The target is a PepSY domain-containing protein from Nonomuraea, and the sequence used here may be a single domain of it. The binding site spans several strands, a neighbouring helix and nearby loops. The strands offer mostly hydrophobic side chains, while the helix mixes small nonpolar residues with acidic ones.

Target sequence: MDAVKGSKVLSVQSNNGGRLWEVQLAGPDGTERLLEVDDLGRVSGVRVKDTGQGEKARVLGISKDARLSFDDAAAKVSSVVPEGRITHMSLDRYGDDALVWDADVLTSEGVWRGVKVDARSGAVTKNG

The binder is a nanobody, a single antibody domain whose framework supports the loops CDR1, CDR2 and CDR3.

Starting design: QLQLVESGGGLVQPGGSLRLSCEASGFTLSGTISYWYRQAPGKQRELVAFIIGERVTTYADSVKGRFTISRDNAKNTVYLQMNSLRPEDTAIYYCVTLLLDDDEATEYWGKGTPVTVSS

In silico complex, binder last:
Amino acid sequence: MDAVKGSKVLSVQSNNGGRLWEVQLAGPDGTERLLEVDDLGRVSGVRVKDTGQGEKARVLGISKDARLSFDDAAAKVSSVVPEGRITHMSLDRYGDDALVWDADVLTSEGVWRGVKVDARSGAVTKNG
Amino acid sequence: QLQLVESGGGLVQPGGSLRLSCEASGFTLSGTISYWYRQAPGKQRELVAFIIGERVTTYADSVKGRFTISRDNAKNTVYLQMNSLRPEDTAIYYCVTLLLDDDEATEYWGKGTPVTVSS
């Protein structure tokens, strides 16, 4: 039970016109894994990123400091762009210590929208 | 024990709807990737849809616009809403979740729920 709970989604990225997804996960020790999932549902490229202790500490820090999970952030994105599909979303630090879920969303009309969700406060910024 | 339990299958006429449920126990779906696969008699198993989190979804071309995958983290359950059903949708539908172990993602499968679409 508890060992399975340790991983968190850090990013998703749609590739090949939506036929391939890259998913980045963080383990409880800050180890990162990169999965590729194709349009047949096959998982390939499960790889542990070879990172040093500093990067593991950074990943643990952003995971610990984020108050909004991937799902929390995705829900906020959907409320702002309700007919949109998320094609990319990632958690990282920007500028003056801001911790942000940064999303790219494709609307039903084919228009790209950027949405940022503050991972601590939940504040939403929509970039055209 | 880790379990995925599907329900909601059955017999339905063409044009009808069904909602499949897949409840996970022994682990949380949050932070995982969940799938619906199906396998018709004599055919290879095929992806129907997958979901990352509650909002990032992908669908097979054959079901786009008719099926909707969703997830309710509070109920630890994945759903498949199937509308405008056709005879070619007849299959056993499997719920699948990727579980991470050190350097591998392992697919964990439910036992399946049969769906029959016939006039």

Residues are numbered sequentially along each chain, without an antibody numbering scheme. Every structure and outcome here reflects how a computational model sees the interface, and none comes from an experiment.

In the starting design, the binder's CDR2 lies against target Trp21 and the helix around Phe70 and Asp71, while its CDR3 reaches target Leu25, Arg33 and Leu35. Framework residues Tyr37 and Leu47 cover the target's turn at Gly41. Each variant is built on the best design so far, called the incumbent, and is compared with it.

The replacement L100V shortens a CDR3 leucine that rests against target Ser7, Leu25 and Arg33. Predicted affinity increases, and this variant becomes the incumbent. Val100 still meets target Leu25 and Arg33 but no longer Ser7, and binder Ile33 eases away from target Val23. The contacts do not explain the gain, though a compact, beta-branched side chain may suit the loop's shape.

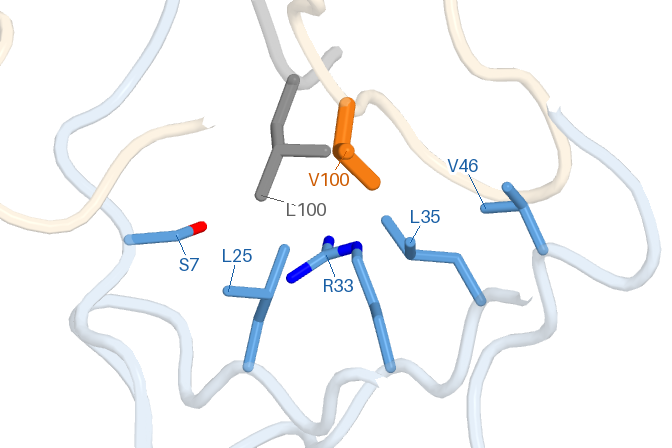
L100V, with the old side chain in gray, the new one in orange, and target residues including Ser7, Leu25 and Arg33 in blue. The close-ups each come from a single predicted structure, whose polar contacts are dashed; the text follows the consensus of the predictions, so the two can differ.

Also in CDR3, E107K reverses the charge of a glutamate that only grazes target Gly41. The modelled interaction gets much stronger, so Lys107 is carried forward with Val100. The lysine forms a hydrogen bond to the backbone of target Gly41, as binder Tyr37 loses its own and binder Phe50 settles against that glycine. Lysine can donate to a backbone carbonyl and a charged glutamate cannot, which probably contributes.

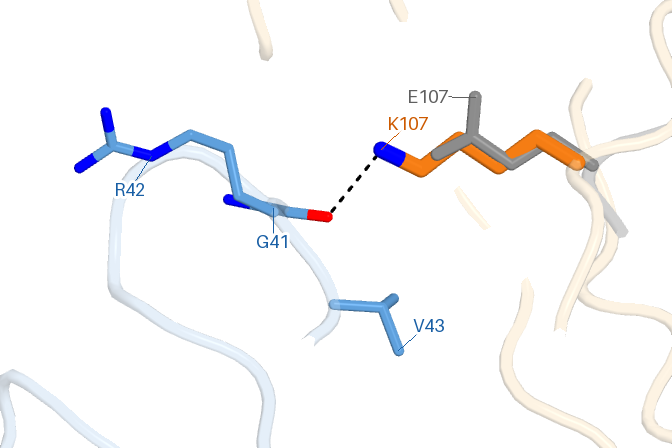
E107K beside target Gly41, Arg42 and Val43.

T28S removes a methyl group from a CDR1 threonine with no lasting target contact. The replacement is predicted to be harmless, and the incumbent stays. Ser28 is just as detached. Neighbouring Phe27 loses its contact with target Val4, which suggests that this contact is worth little.

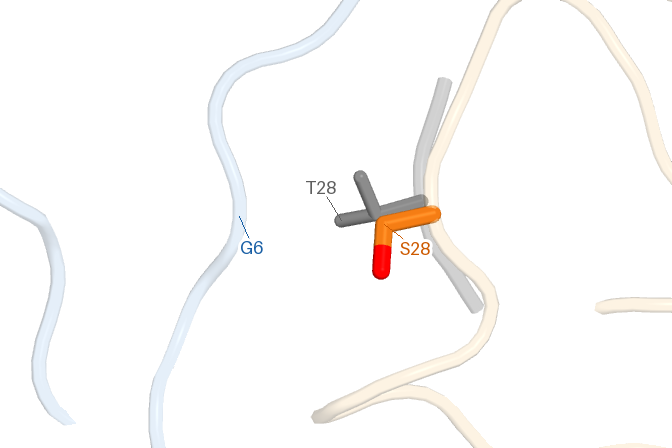
T28S, shown with target Gly6.

In CDR2, G53Y puts a large aromatic ring on a glycine that lightly brushes target Asp71. This variant is predicted to bind far worse. Tyr53 lies against target Phe70, Ala74 and Ile86, but the whole binder shifts. Hydrogen bonds disappear between binder Tyr37 and target Leu40, and between the backbone of binder Glu54 and target Asp71. The ring apparently finds room only by displacing the rest of the interface.

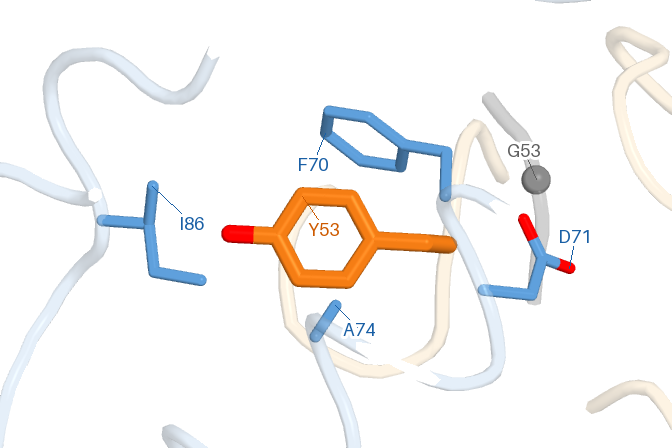
G53Y among target Phe70, Asp71, Ala74 and Ile86.

R55S and D101Y come together. Arg55 in CDR2 lies across target Ala74 and Ala75, while Asp101 in CDR3 has only glancing contact with target Asp2 and Arg33. Predicted affinity is about the same, and neither replacement is kept. Ser55 scarcely reaches the helix, whereas Tyr101 picks up target Ala3. A loss and a gain may cancel, or both may be unimportant.

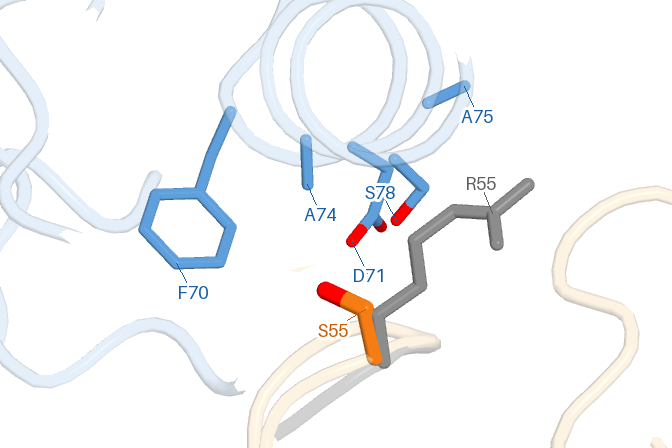
R55S facing target Phe70, Asp71, Ala74 and Ala75.

D103W and E104M exchange two acidic CDR3 residues for hydrophobic ones. Asp103 skims the target from Val46 to Val48, and Glu104 just reaches target Val46. The modelled interaction gets weaker. Trp103 leans on target Val48, but Met104 gains nothing, and binder Ala105 and Val56 lose target Val46 and Phe70, respectively. The added bulk may be too poorly buried to repay these losses, though neither replacement is tested alone.

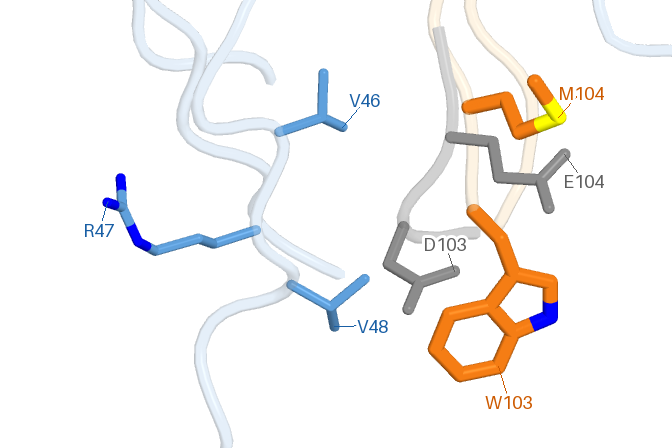
D103W and E104M alongside target Val46, Arg47 and Val48.

F50M substitutes a flexible chain for a CDR2 ring that contacts target Trp21, Val37 and Gly41. The replacement is predicted to be harmful. Of those partners, Met50 retains only Val37. Both side chains are hydrophobic, so shape is the likely difference: a broad, flat ring can span a patch that methionine covers only in part.

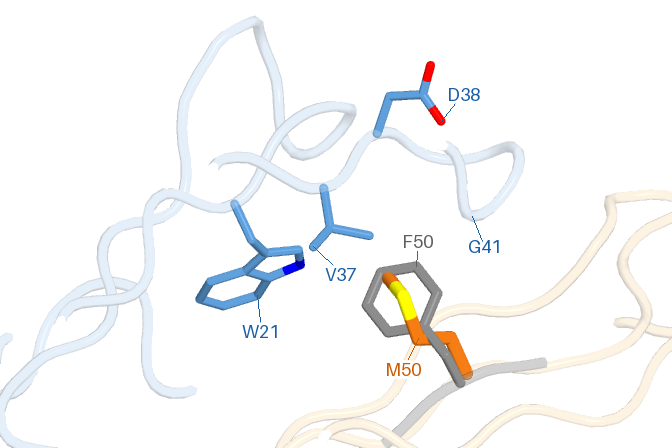
F50M with target Trp21, Val37, Asp38 and Gly41.

T28A strips both the hydroxyl and the methyl from the CDR1 threonine that has no steady partner on the target. Predicted binding is essentially unchanged, and the incumbent remains. Ala28 finds no partner either, and binder Phe27 again leaves target Val4 without evident cost. The threonine side chain appears dispensable.

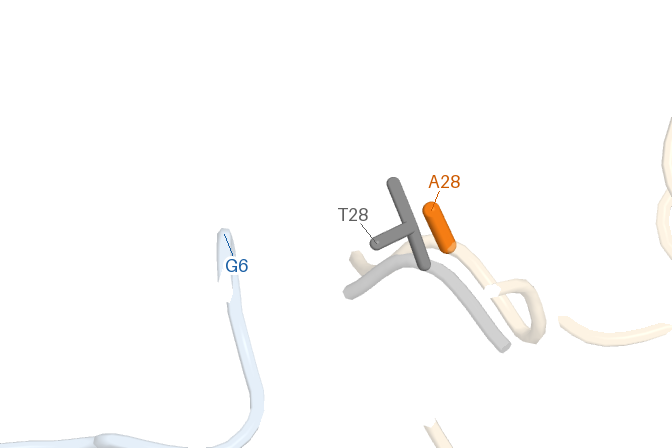
T28A, drawn with target Gly6.

G31W enlarges a CDR1 glycine lying just within reach of target Ser7, Val9 and Leu25, while V56E puts a charge in place of a CDR2 valine seated on target Trp21 and Phe70. Predicted affinity decreases sharply. Trp31 contacts target Val9, Val23 and Leu25, but Glu56 hardly engages, and binder Tyr37 and Leu47 lose contacts at the target's turn. A carboxylate is a poor match for an aromatic patch, and the tryptophan may act as a wedge. Either could be responsible.

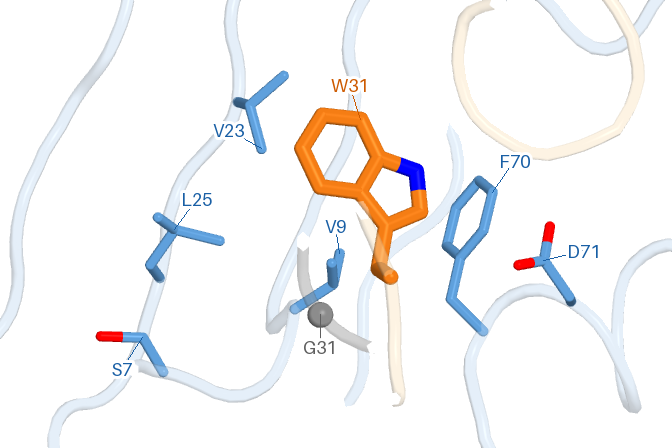
G31W amid target Ser7, Val9, Val23 and Leu25.

R55L changes only the CDR2 arginine that stretches over target Ala74 and Ala75. The variant is predicted to bind worse. Leu55 keeps target Ala74 and loses Ala75. Lost packing is an incomplete explanation, since serine touches even less and is tolerated alongside D101Y. A branched, nonpolar side chain may fit poorly here, or Tyr101 may compensate in the serine variant.

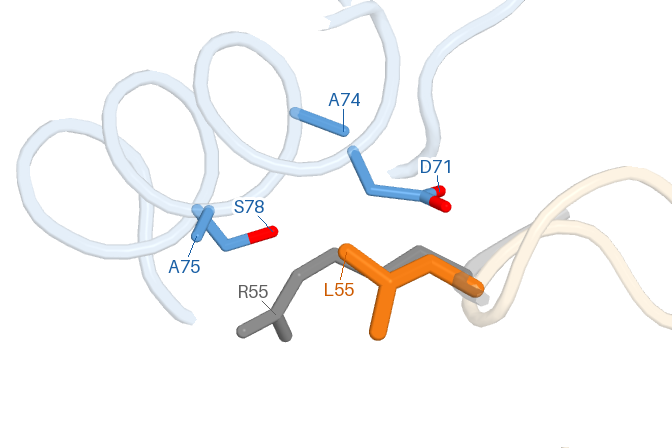
R55L opposite target Asp71, Ala74, Ala75 and Ser78.

D102G removes the side chain of a CDR3 aspartate that holds target Arg33 through both a salt bridge and a backbone hydrogen bond. The modelled interaction is about as strong as before, so the incumbent stands. Gly102 preserves the backbone bond and gives up the salt bridge. Surface charge pairs compete with water and often add little, as seems to be the case here.

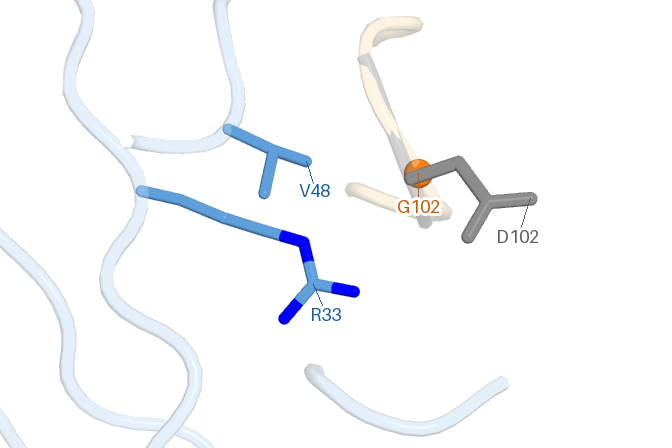
D102G near target Arg33 and Val48.

G31Q, on its own, places a polar side chain on the CDR1 glycine that skirts target Ser7, Val9 and Leu25. Predicted affinity decreases. Gln31 meets target Lys8, while in CDR3 Ala105 leaves target Val46 and Asp102 loses its salt bridge. Because that bridge appears dispensable, its loss is more likely a sign of altered seating than the cause.

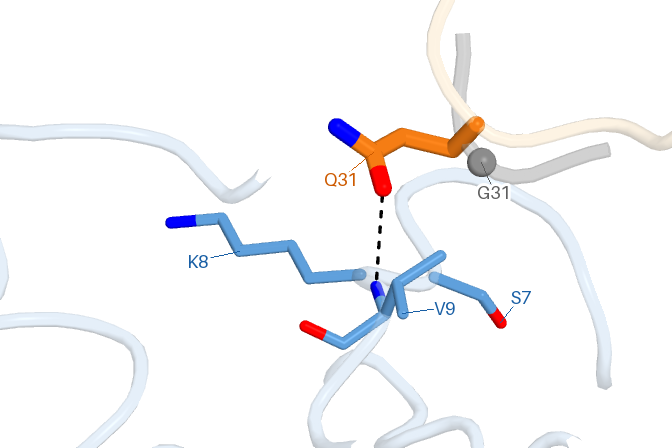
G31Q next to target Ser7, Lys8 and Val9.

S30D is paired with E54T. Ser30 in CDR1 makes faint contact with target Ser7. Glu54 in CDR2 bonds through its backbone to target Asp71, but also brings a negative charge close to it. Together the replacements are predicted to be harmless, and they are not retained. Thr54 keeps the backbone bond and adds another hydrogen bond to target Asp71, yet Asp30 now sits near that same acid. One repulsion may simply have been traded for another.

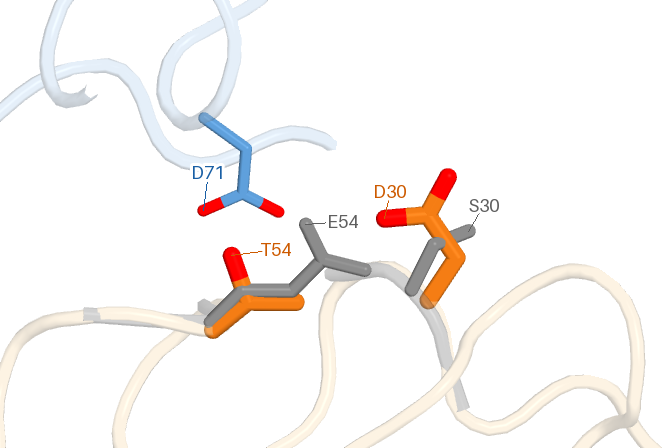
E54T and S30D around target Asp71.

G53H and E54R alter adjacent CDR2 residues, the glycine that brushes target Asp71 and the glutamate whose backbone bonds to it. The modelled interaction gets much weaker. His53 contacts target Val12, Phe70 and Ile86, and Arg54 lies on target Ala74 and Ala75 without pairing with Asp71. Binder Tyr37 and Leu47 lose the same contacts as with G53Y. That resemblance points to crowding at position 53, although the arginine may share the cost.

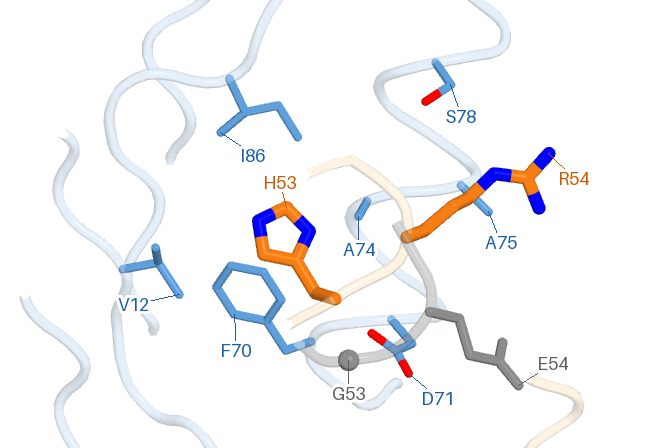
E54R and G53H with target Val12, Phe70, Asp71, Ala74, Ala75 and Ile86.

G31L gives an aliphatic side chain to the CDR1 glycine bordering target Ser7, Val9 and Leu25. This replacement is predicted to be harmful. Leu31 touches target Val4 and Ser7, and contacts are reshuffled: target Val4 passes from binder Phe27 to Thr32, and target Val46 from binder Ala105 to Val100. Since polar and nonpolar residues both fare worse, glycine's small size or backbone freedom is probably what matters.

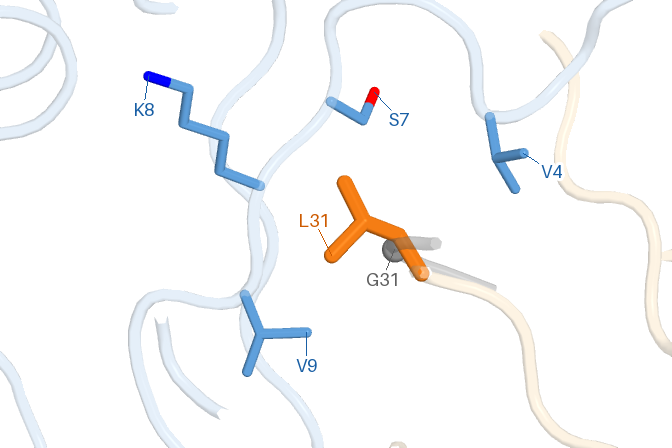
G31L beside target Val4, Ser7, Lys8 and Val9.

T28Y and I33Y bring two tyrosines into CDR1, where Thr28 has no stable contact and Ile33 sits loosely over target Val23, Leu35 and Val37. The variant is predicted to bind far worse. No reliable arrangement of the complex emerges, so its contacts cannot be read. Crowding at the target-facing position 33 is plausible, but position 28 has otherwise been tested only with small residues and cannot be excluded.

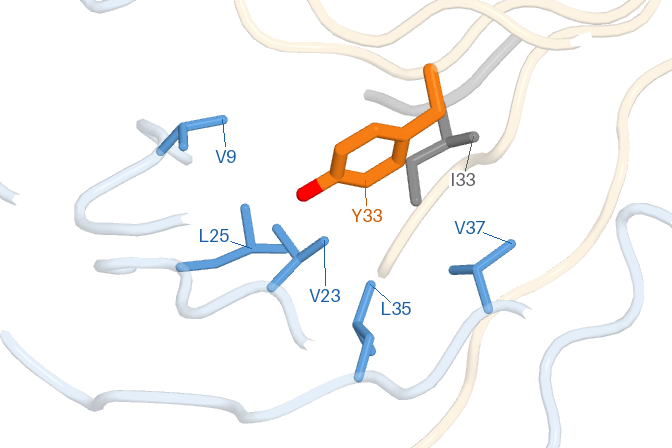
I33Y, shown with target Val9, Val23, Leu25, Leu35 and Val37.

S30E lengthens the CDR1 serine that grazes target Ser7, and E54G removes the acidic CDR2 side chain lying against target Asp71. Predicted affinity increases, and both replacements enter the incumbent. Glu30 hydrogen-bonds to target Ser69 and, through its backbone, to Lys8, although it lies near target Asp72. The backbone of binder Thr28 also bonds to target Lys8, and that of Gly31 to target Val9 and Asp71. Gly54 keeps only a light touch on the target. Closer seating of CDR1 and relief of repulsion in CDR2 may both help, but their shares cannot be separated.

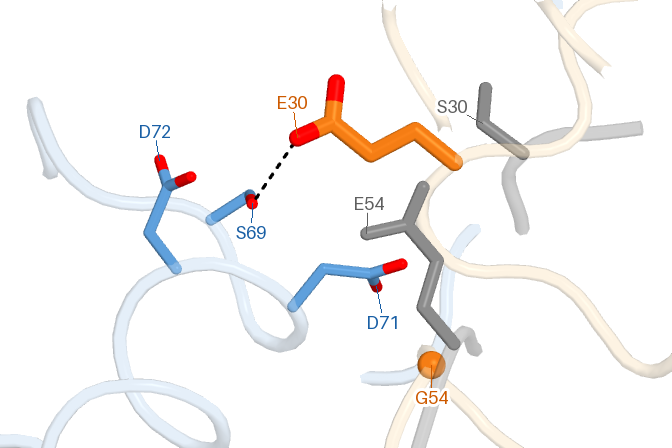
S30E and E54G with target Ser69, Asp71 and Asp72.

E30R reverses the charge of the CDR1 glutamate bonded to target Lys8 and Ser69, while R55I replaces the CDR2 arginine covering target Ala74 and Ala75. The modelled interaction gets weaker. Arg30 still rests on target Ser69 and Asp71 but lacks the hydrogen bonds, and forms no salt bridge despite the nearby acids. Ile55 moves onto target Phe70 and Ile86, and binder Phe50 loses target Trp21. Either replacement could account for the decline.

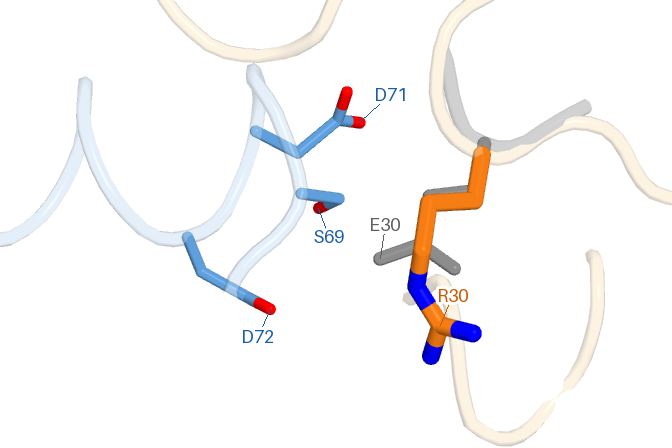
E30R facing target Ser69, Asp71 and Asp72.

The best design overall carries L100V, E107K, S30E and E54G. It is predicted to bind far better than the starting design, and its interface is modelled with confidence.

Final design: QLQLVESGGGLVQPGGSLRLSCEASGFTLEGTISYWYRQAPGKQRELVAFIIGGRVTTYADSVKGRFTISRDNAKNTVYLQMNSLRPEDTAIYYCVTLLVDDDEATKYWGKGTPVTVSS

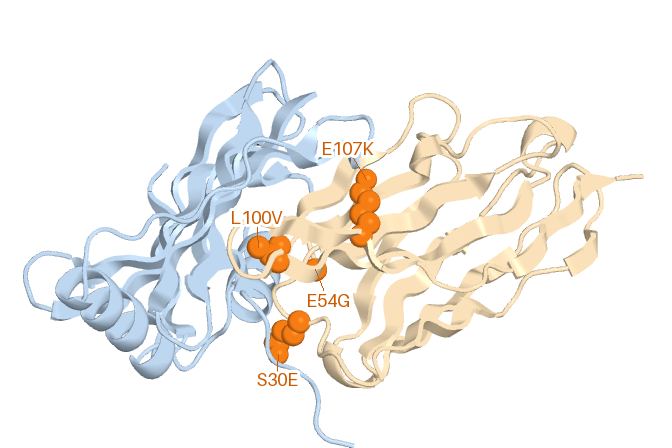
The whole final complex, with the target in pale blue, the binder in pale orange and the side chains that differ from the start as orange spheres.

Against this target, the predictions favor well-fitted hydrophobic side chains over the strands. Binder Phe50, Ile52 and Val56 gather around target Trp21, with the ring preferred to methionine at 50, and valine is preferred to leucine at 100, beside target Leu25. At the target's Gly41 turn, the favored arrangement has a hydrogen bond donor, Lys107, joining binder Tyr37 and Leu47.

The predictions also favor a close backbone approach, with glycine at binder positions 31 and 53 and the combination of Glu30 with Gly54. Framework Arg71 and Asn73 supply polar partners for target Asp71, and arginine is preferred to leucine at binder position 55. There is latitude for small residues at 28, and the salt bridge from 102 appears optional.

The changes to avoid, on these predictions, are side chains at 31 or 53 and loss of the ring at 50. Paired replacements suggest, less firmly, avoiding an acid at 56, a large ring at 33 and hydrophobic bulk at 103 and 104. Larger side chains often gain local contacts here while lowering predicted affinity, so each should be judged by what happens across the whole interface.